# Mutational analysis of a minibinder designed against ejaculatory bulb-specific protein 3

Target, ejaculatory bulb-specific protein 3 of *Folsomia candida*: MGTKFVFLVAAAVMMMLTQTTTGQGVTSEILERINVDTYLQNRRLVEYHINCLLYSGPCDKIGNEIKRLFNSLRYAGITTTECRVCNPDQQRRLAKVARHWQTNYPKAWRDLNEAMRN

Starting minibinder: MREERIRRLERLAAELFEEFRAAARRAEAAGRSSADAERDLDRAIRAFLERRGLSPTEEQLEEVVLQLQVLNHGGGDPAVAARLLRVLERIIAA

Predicted complex (target, then binder):
């Protein structure tokens, strides 16, 4: 259950970073400019995006992009989602995001898993 | 009278944003850890507001710093700027 959800969250972030050539609704230049290590160190920014995604908090442009991608993945269903666009660097970055949430925001992690099932 | 309040609010926000960016640049140049940089920003913003006779609650200070961080990260998102103005208005009204 949680493993598929971890993969979907990670894939969502990576799809936003790689869909410039194929998709609309992902602003990959903005997301590609984000250094994941630096971003995850900014507690207030990470929590802002968690609230935007899960708890009806306000969203900035980046938060709206993440929210749109999350909704697209939920609409498509877990069983149809594969990380075909993930290269090894993208997978490592996604793993960092997932591990950070699991470690520092366990309630948000559980709520994200629940939201993907419904 | 209302126009003057709005202009004061906008000037305060602009000056505050400049102070935030200066403090962020100082923390980065000094190689501050994430936790230390967060404290540096809080200290700088609190001092800025206190120098102007304002006394934000801890919750208001947290909200101000949050909106400044989001505004700086997102490159001037108008919705974020509007939220910053609203919290500053509450601080001034108190």
């Amino acid at each position: 259950m949680g493993t598929k959800f971890v993969f979907l969250v990670a894939a969502a972030v990576m799809m936003m970073l790689t869909q410039t050539t194929t998709g609309q609704g992902v602003t990959s230049e903005i997301l590609e400019r984000i250094n994941v290590d630096t971003y995850l160190q900014n507690r207030r920014l990470v929590e802002y995006h968690i609230n935007c995604l899960l708890y009806s908090g306000p969203c900035d442009k980046i938060g709206n992009e993440i929210k749109r991608l999350f909704n697209s993945l939920r609409y498509a269903g877990i069983t149809t989602t594969e990380c075909r666009v993930c290269n090894p660097d993208q997978q490592r970055r996604l793993a960092k995001v997932a591990r950070h949430w699991q470690t520092n925001y366990p309630k948000a992690w559980r709520d994200l898993n629940e939201a993907m099932r419904n | 009278m209302r126009e003057e309040r709005i202009r004061r609010l906008e000037r305060l926000a602009a000056e505050l944003f400049e102070e935030f960016r200066a403090a962020a640049r100082r923390a980065e140049a000094a190689g501050r850890s994430s936790a230390d940089a967060e404290r540096d920003l809080d200290r700088a913003i609190r001092a800025f507001l206190e120098r102007r006779g304002l006394s934000p609650t801890e919750e208001q200070l947290e909200e101000v710093v949050l909106q400044l961080q989001v505004l700086n990260h997102g490159g001037g998102d108008p919705a974020v700027a509007a939220r910053l103005l609203r919290v500053l208005e509450r601080i001034i009204a108190a």

The site combined a helical stretch of the target, bearing Arg43, Arg44, Leu45 and Tyr48, with the neighboring segment from Pro58 to Ile62. The binder faced it with helices 2, 3 and 4 and the loop between the latter two. All structures and effects on binding described here were inferred by computation, not observed experimentally. Each variant was built from, and compared with, the best design so far, termed the incumbent.

## 1. Valine 70 to histidine

Mutating binder valine 70 to histidine was predicted to destabilize the complex, and the starting design remained the incumbent. Val70, on helix 3, had packed against target Tyr48 and Asp60, whereas the variant could not be placed reliably. A larger, more polar ring may have fitted poorly in the space that valine filled.

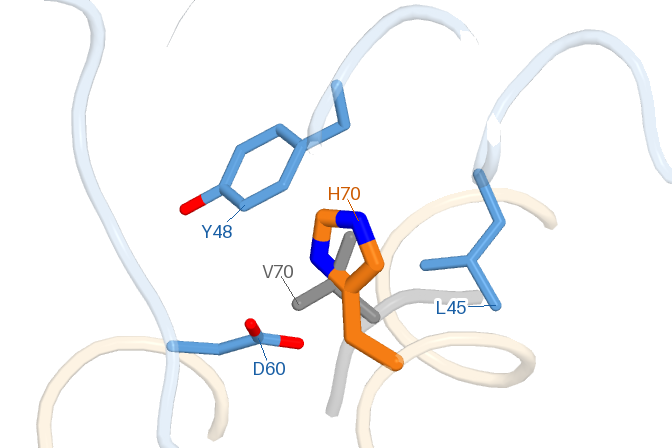
Valine 70 to histidine near target Leu45, Tyr48 and Asp60, with the old side chain gray, the new one orange and target residues blue. Only one of the repeated predictions is pictured each time, with dashes for its possible hydrogen bonds; the text counts only contacts that most of the models share.

## 2. Glutamine 69 to asparagine

With glutamine 69 changed to asparagine, the binder was predicted to bind more tightly and became the incumbent. On helix 3, Gln69 had rested against target Arg44; Asn69 instead hydrogen-bonded to target Asn42. Shortening the side chain by a methylene apparently positioned its amide for that partner. The gain came despite binder Ser34 losing its hydrogen bond to target Gln41, and binder His73 its contact with target Ile62.

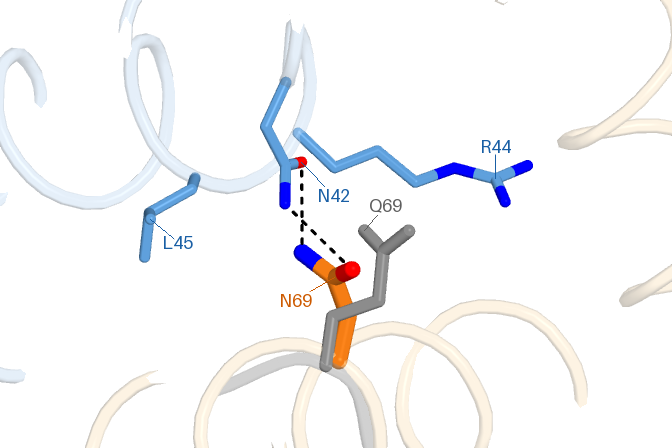
Glutamine 69 to asparagine, with target Asn42, Arg44 and Leu45.

## 3. Glycine 76 to proline

The mutation of glycine 76 to proline came out far behind in the prediction and was discarded. Gly76, in the loop after helix 3, had no persistent target contact, and the variant lacked a dependable binding mode. Proline restricts the backbone, which may have mattered, but the contacts offered no explanation.

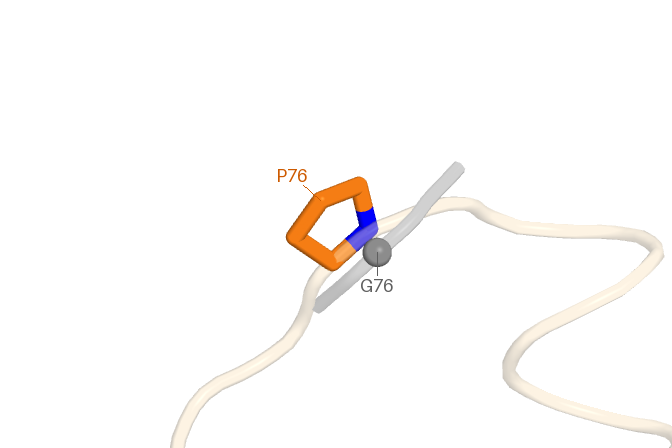
Glycine 76 to proline, overlaid on the earlier design's pose, with no target residue near enough to show.

## 4. Aspartate 77 to tyrosine

Changing aspartate 77 to tyrosine was expected to reduce affinity sharply, so the incumbent stood. This loop aspartate had lain against target Asp60 and hydrogen-bonded to the backbone of target Lys61. Although tyrosine removed the pairing of like charges, no credible pose emerged. The short side chain's fit and hydrogen bond probably outweighed any repulsion.

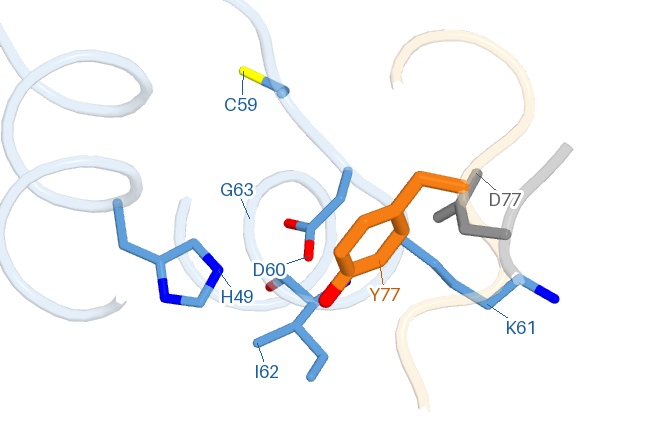
Aspartate 77 to tyrosine, overlaid on the earlier pose, with target His49 and Cys59 through Gly63.

## 5. Asparagine 69 to arginine

The modelled interface deteriorated greatly on mutation of asparagine 69 to arginine, and asparagine was retained. Asn69 had hydrogen-bonded to target Asn42, while the arginine variant had no well-defined placement. A long, positive side chain was plausibly unwelcome so near target Arg44.

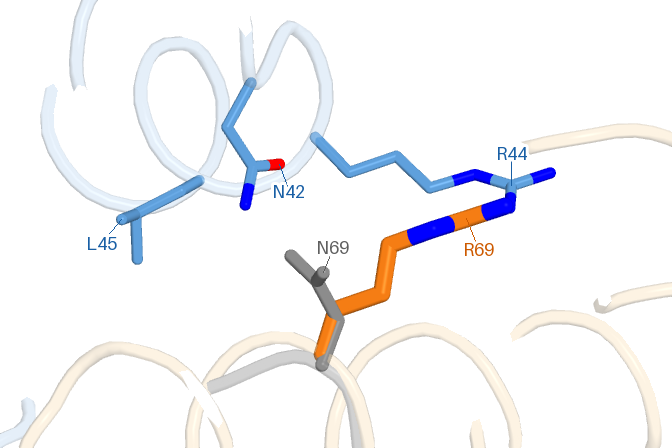
Asparagine 69 to arginine, overlaid on the earlier pose, with target Asn42, Arg44 and Leu45.

## 6. Leucine 66 to threonine

Leucine 66 to threonine was predicted to stabilize the complex and was carried forward. Leu66, on helix 3, had touched target Arg44 and Tyr48; the smaller threonine kept only the Tyr48 contact. The binder also shifted on the target. Relative to the previous incumbent, binder Glu62 gained a salt bridge to Arg44, and binder Val65 gained packing against it. Removing bulk may therefore have let the helix settle more favorably around this arginine.

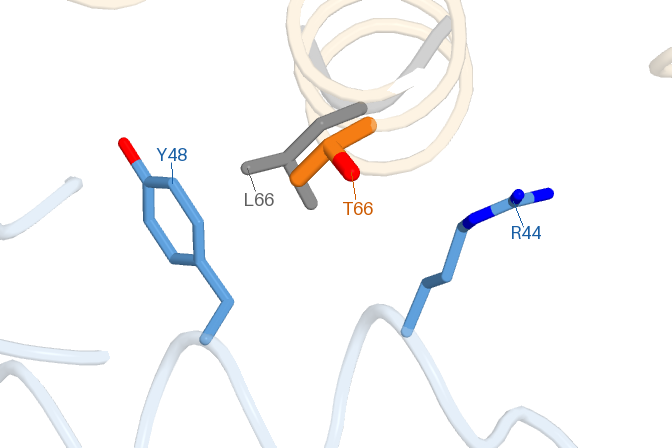
Leucine 66 to threonine, with target Arg44 and Tyr48.

## 7. Isoleucine 45 to valine

Replacing binder isoleucine 45 with valine left predicted affinity essentially unchanged, and the mutation was not adopted. Neither side chain made lasting contact with the target from this helix 2 position, so the loss of a methyl group presumably mattered little.

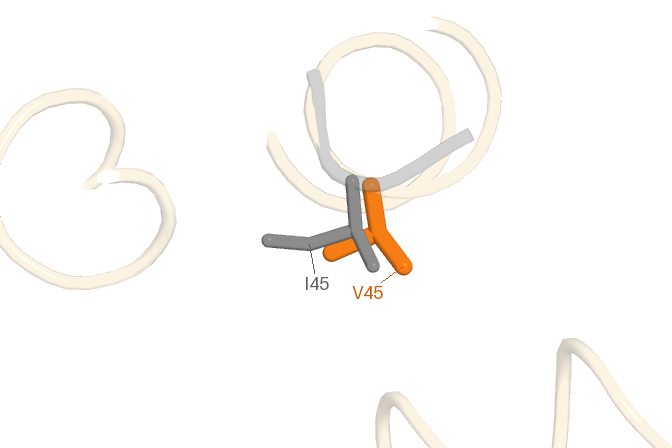
Isoleucine 45 to valine, with no target residue within drawing range.

## 8. Glycine 76 to proline in the Thr66 background

On this background, glycine 76 to proline was expected to enhance affinity, and the variant became the incumbent. Where glycine had made no stable contact, the Pro76 backbone hydrogen-bonded to target Lys61. The backbone of binder Gly74 also gained a bond to Lys61, and binder Arg83, on helix 4, bonded to the backbone of target Cys59.

This variant differed from variant 3 only by Thr66. The shift accompanying that mutation may have brought the loop to a position where rigidity was useful. A mutation's predicted value could thus reverse with its context.

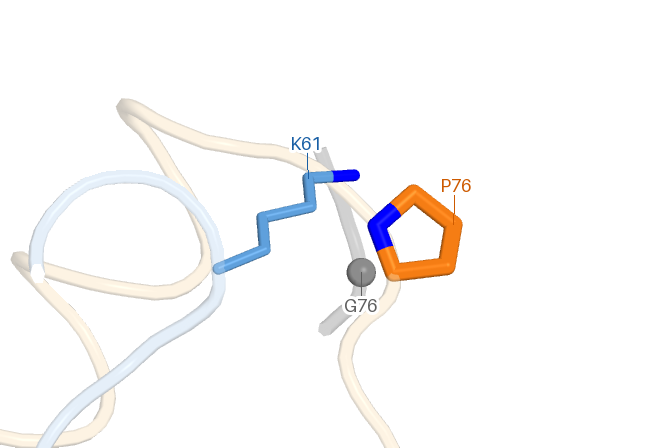
Glycine 76 to proline, with target Lys61.

## 9. Histidine 73 to phenylalanine

The modelled interface improved when histidine 73 was mutated to phenylalanine, which was kept. Near the end of helix 3, His73 had contacted only target Leu45. Phe73 preserved that contact and extended it to target Ile34, Tyr39 and Ile62. These side chains formed a hydrophobic patch, which probably suited a nonpolar ring better than the polar imidazole.

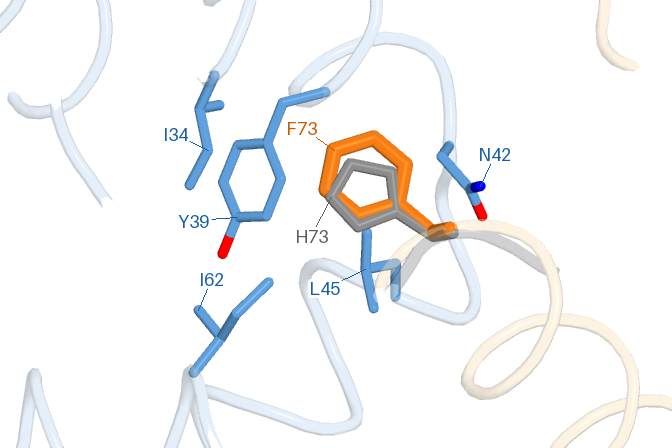
Histidine 73 to phenylalanine, with target Ile34, Tyr39, Asn42, Leu45 and Ile62.

## 10. Glutamate 38 to leucine

The variant carrying glutamate 38 to leucine was predicted to bind much more weakly and was set aside. Glu38, on helix 2, had formed a salt bridge with target Arg43. Leucine offered no charge to pair with the arginine, a likely reason why no reliable pose was found.

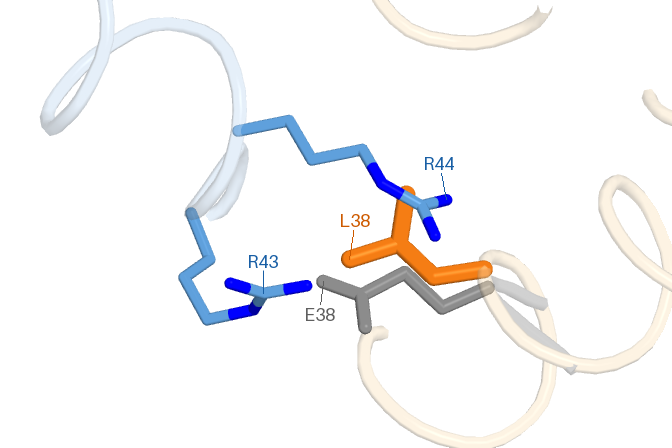
Glutamate 38 to leucine, overlaid on the earlier pose, with target Arg43 and Arg44.

## 11. Glutamate 38 to tyrosine

Glutamate 38 to tyrosine was predicted to destabilize the complex severely, leaving the incumbent in place. Tyrosine can stack against arginine or hydrogen-bond to it, yet the binder's placement again became uncertain. Neither capacity appeared to replace the salt bridge to target Arg43.

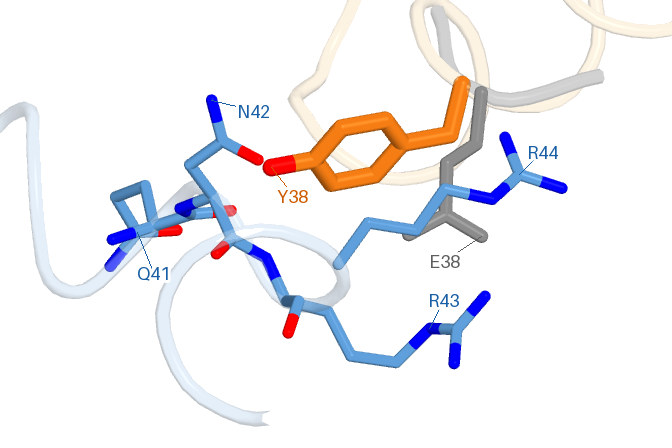
Glutamate 38 to tyrosine, overlaid on the earlier pose, with target Gln41 through Arg44.

## 12. Glutamate 62 to aspartate

Mutation of binder glutamate 62 to aspartate came out about level in the prediction, and glutamate stayed. From helix 3, Glu62 had formed salt bridges with target Arg43 and Arg44, while the shorter aspartate reached only Arg44. The link to Arg43 seemed dispensable, perhaps because binder Glu38 also engaged that residue.

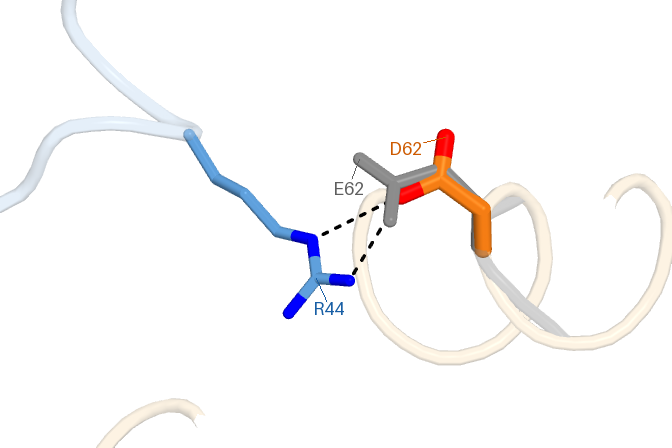
Glutamate 62 to aspartate, with the old binder overlaid on the new pose beside target Arg44.

## 13. Glutamate 38 to alanine

Truncating glutamate 38 to alanine was expected to reduce affinity substantially and was not pursued. The salt bridge to target Arg43 disappeared, Ala38 made no consistent target contact, and the binder moved. Because alanine is small, crowding alone was unlikely to explain the losses at this position; the missing carboxylate was the common factor.

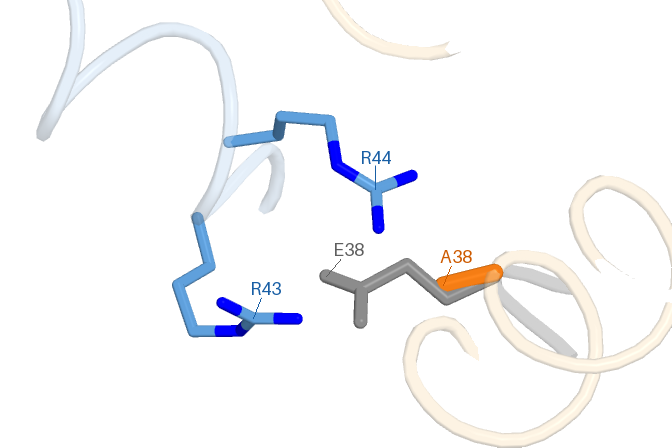
Glutamate 38 to alanine, with target Arg43 and Arg44.

## 14. Glutamate 62 to phenylalanine

Predicted binding was about the same after binder glutamate 62 was changed to phenylalanine, so the incumbent was unchanged. The ring lay against target Arg44 in place of the salt bridges to Arg43 and Arg44, and binder Val65 lost its contact with Arg44. The new packing may have offset these losses, but charge appeared to matter much less here than at position 38.

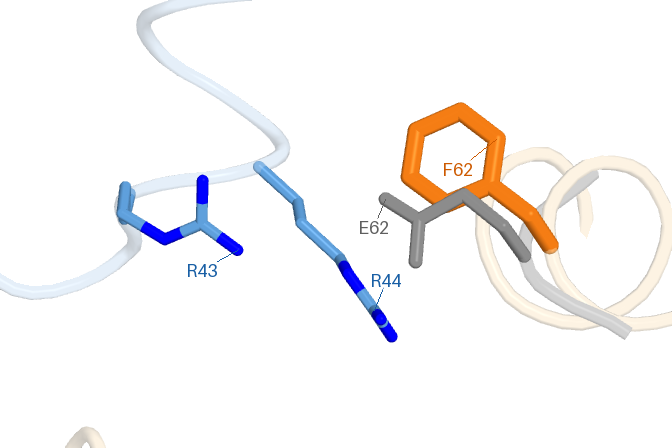
Glutamate 62 to phenylalanine, with target Arg43 and Arg44.

## 15. Glutamate 38 to asparagine

With glutamate 38 mutated to asparagine, the design fell behind in the prediction and was not retained. Asn38 only grazed target Arg43 and Arg44, although binder Ser34 gained a hydrogen bond to the backbone of target Gln41. The penalty was milder than with leucine, tyrosine or alanine, suggesting that a small amide was better tolerated but could not match the salt bridge.

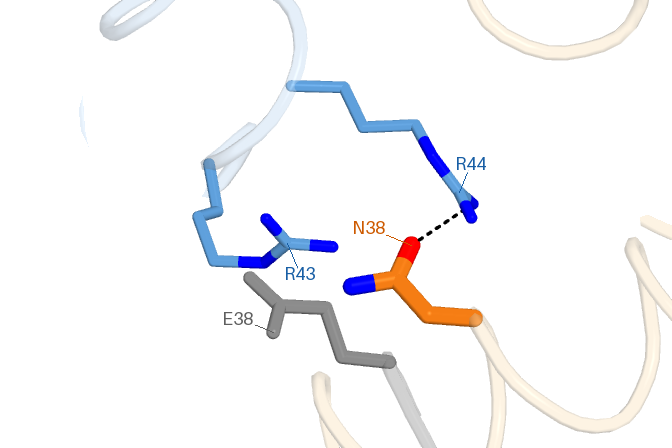
Glutamate 38 to asparagine, with target Arg43 and Arg44.

## 16. Aspartate 42 to tryptophan

A large drop in affinity was predicted for aspartate 42 to tryptophan, and aspartate was kept. One turn along helix 2 from Glu38, Asp42 had formed a salt bridge with target Arg44. The variant had no convincing pose. Lost charge, added bulk or both could have been responsible.

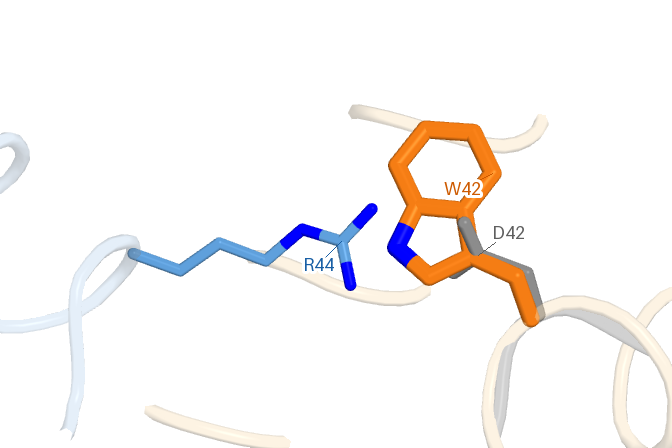
Aspartate 42 to tryptophan, overlaid on the earlier pose, with target Arg44.

## 17. Aspartate 77 to tryptophan

Aspartate 77 to tryptophan made the modelled interface deteriorate markedly and was not carried forward. Trp77 packed against target Asp60 and Lys61 and hydrogen-bonded to the Cys59 backbone, whereas aspartate had bonded to the Lys61 backbone. However, binder Gly74 and Pro76 lost their backbone bonds to Lys61, and binder Arg83 lost its bond to target Tyr48. As with tyrosine, a large ring seemed incompatible with the loop's fit, even though it made contacts of its own.

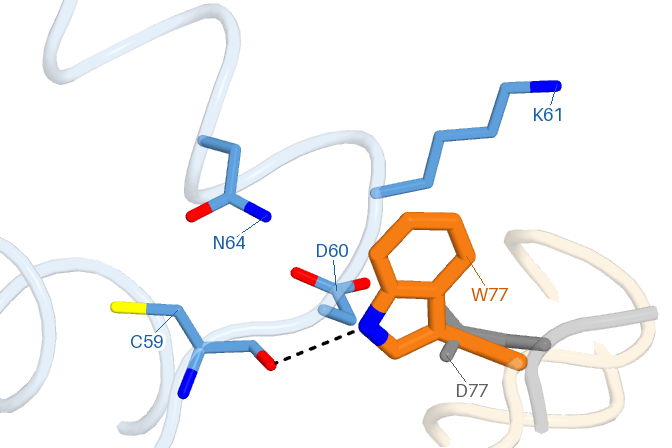
Aspartate 77 to tryptophan, with target Cys59, Asp60, Lys61 and Asn64.

## The resulting design and the target's preferences

The best design was variant 9, which combined Thr66, Asn69, Phe73 and Pro76. It came out far ahead of the starting binder in the prediction, with a confidently modelled interface.

Final sequence: MREERIRRLERLAAELFEEFRAAARRAEAAGRSSADAERDLDRAIRAFLERRGLSPTEEQLEEVVTQLNVLNFGGPDPAVAARLLRVLERIIAA

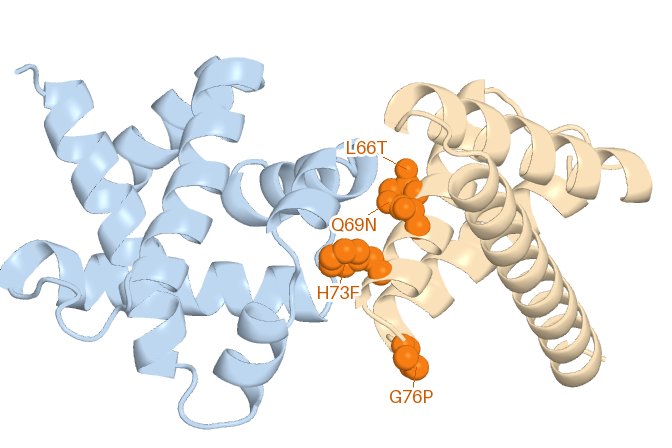
The final complex, with the target pale blue, the binder pale orange and side chains that differ from the start as orange spheres.

The predictions favored acidic residues on helix 2 facing the target's arginines: Glu38 for Arg43 and Asp42 for Arg44. Every neutral replacement tested at these positions was unfavorable, whereas binder position 62 accepted aspartate or phenylalanine.

Along helix 3, they favored compact side chains: Thr66 against target Tyr48, Asn69 bonding to Asn42, and Val70 against Tyr48 and Asp60. Arginine at 69 and histidine at 70 were disfavored. An aromatic ring was rewarded at position 73, where phenylalanine met the hydrophobic patch of target Ile34, Tyr39, Leu45 and Ile62.

In the loop, the predictions favored proline at 76, but only with Thr66 present, and aspartate at 77 despite the neighboring target Asp60. This arrangement held target Lys61 through hydrogen bonds, while binder Arg83 engaged Tyr48, Pro58 and Cys59. The changes most consistently disfavored were removing the charge at position 38 and placing a bulky aromatic residue at position 77.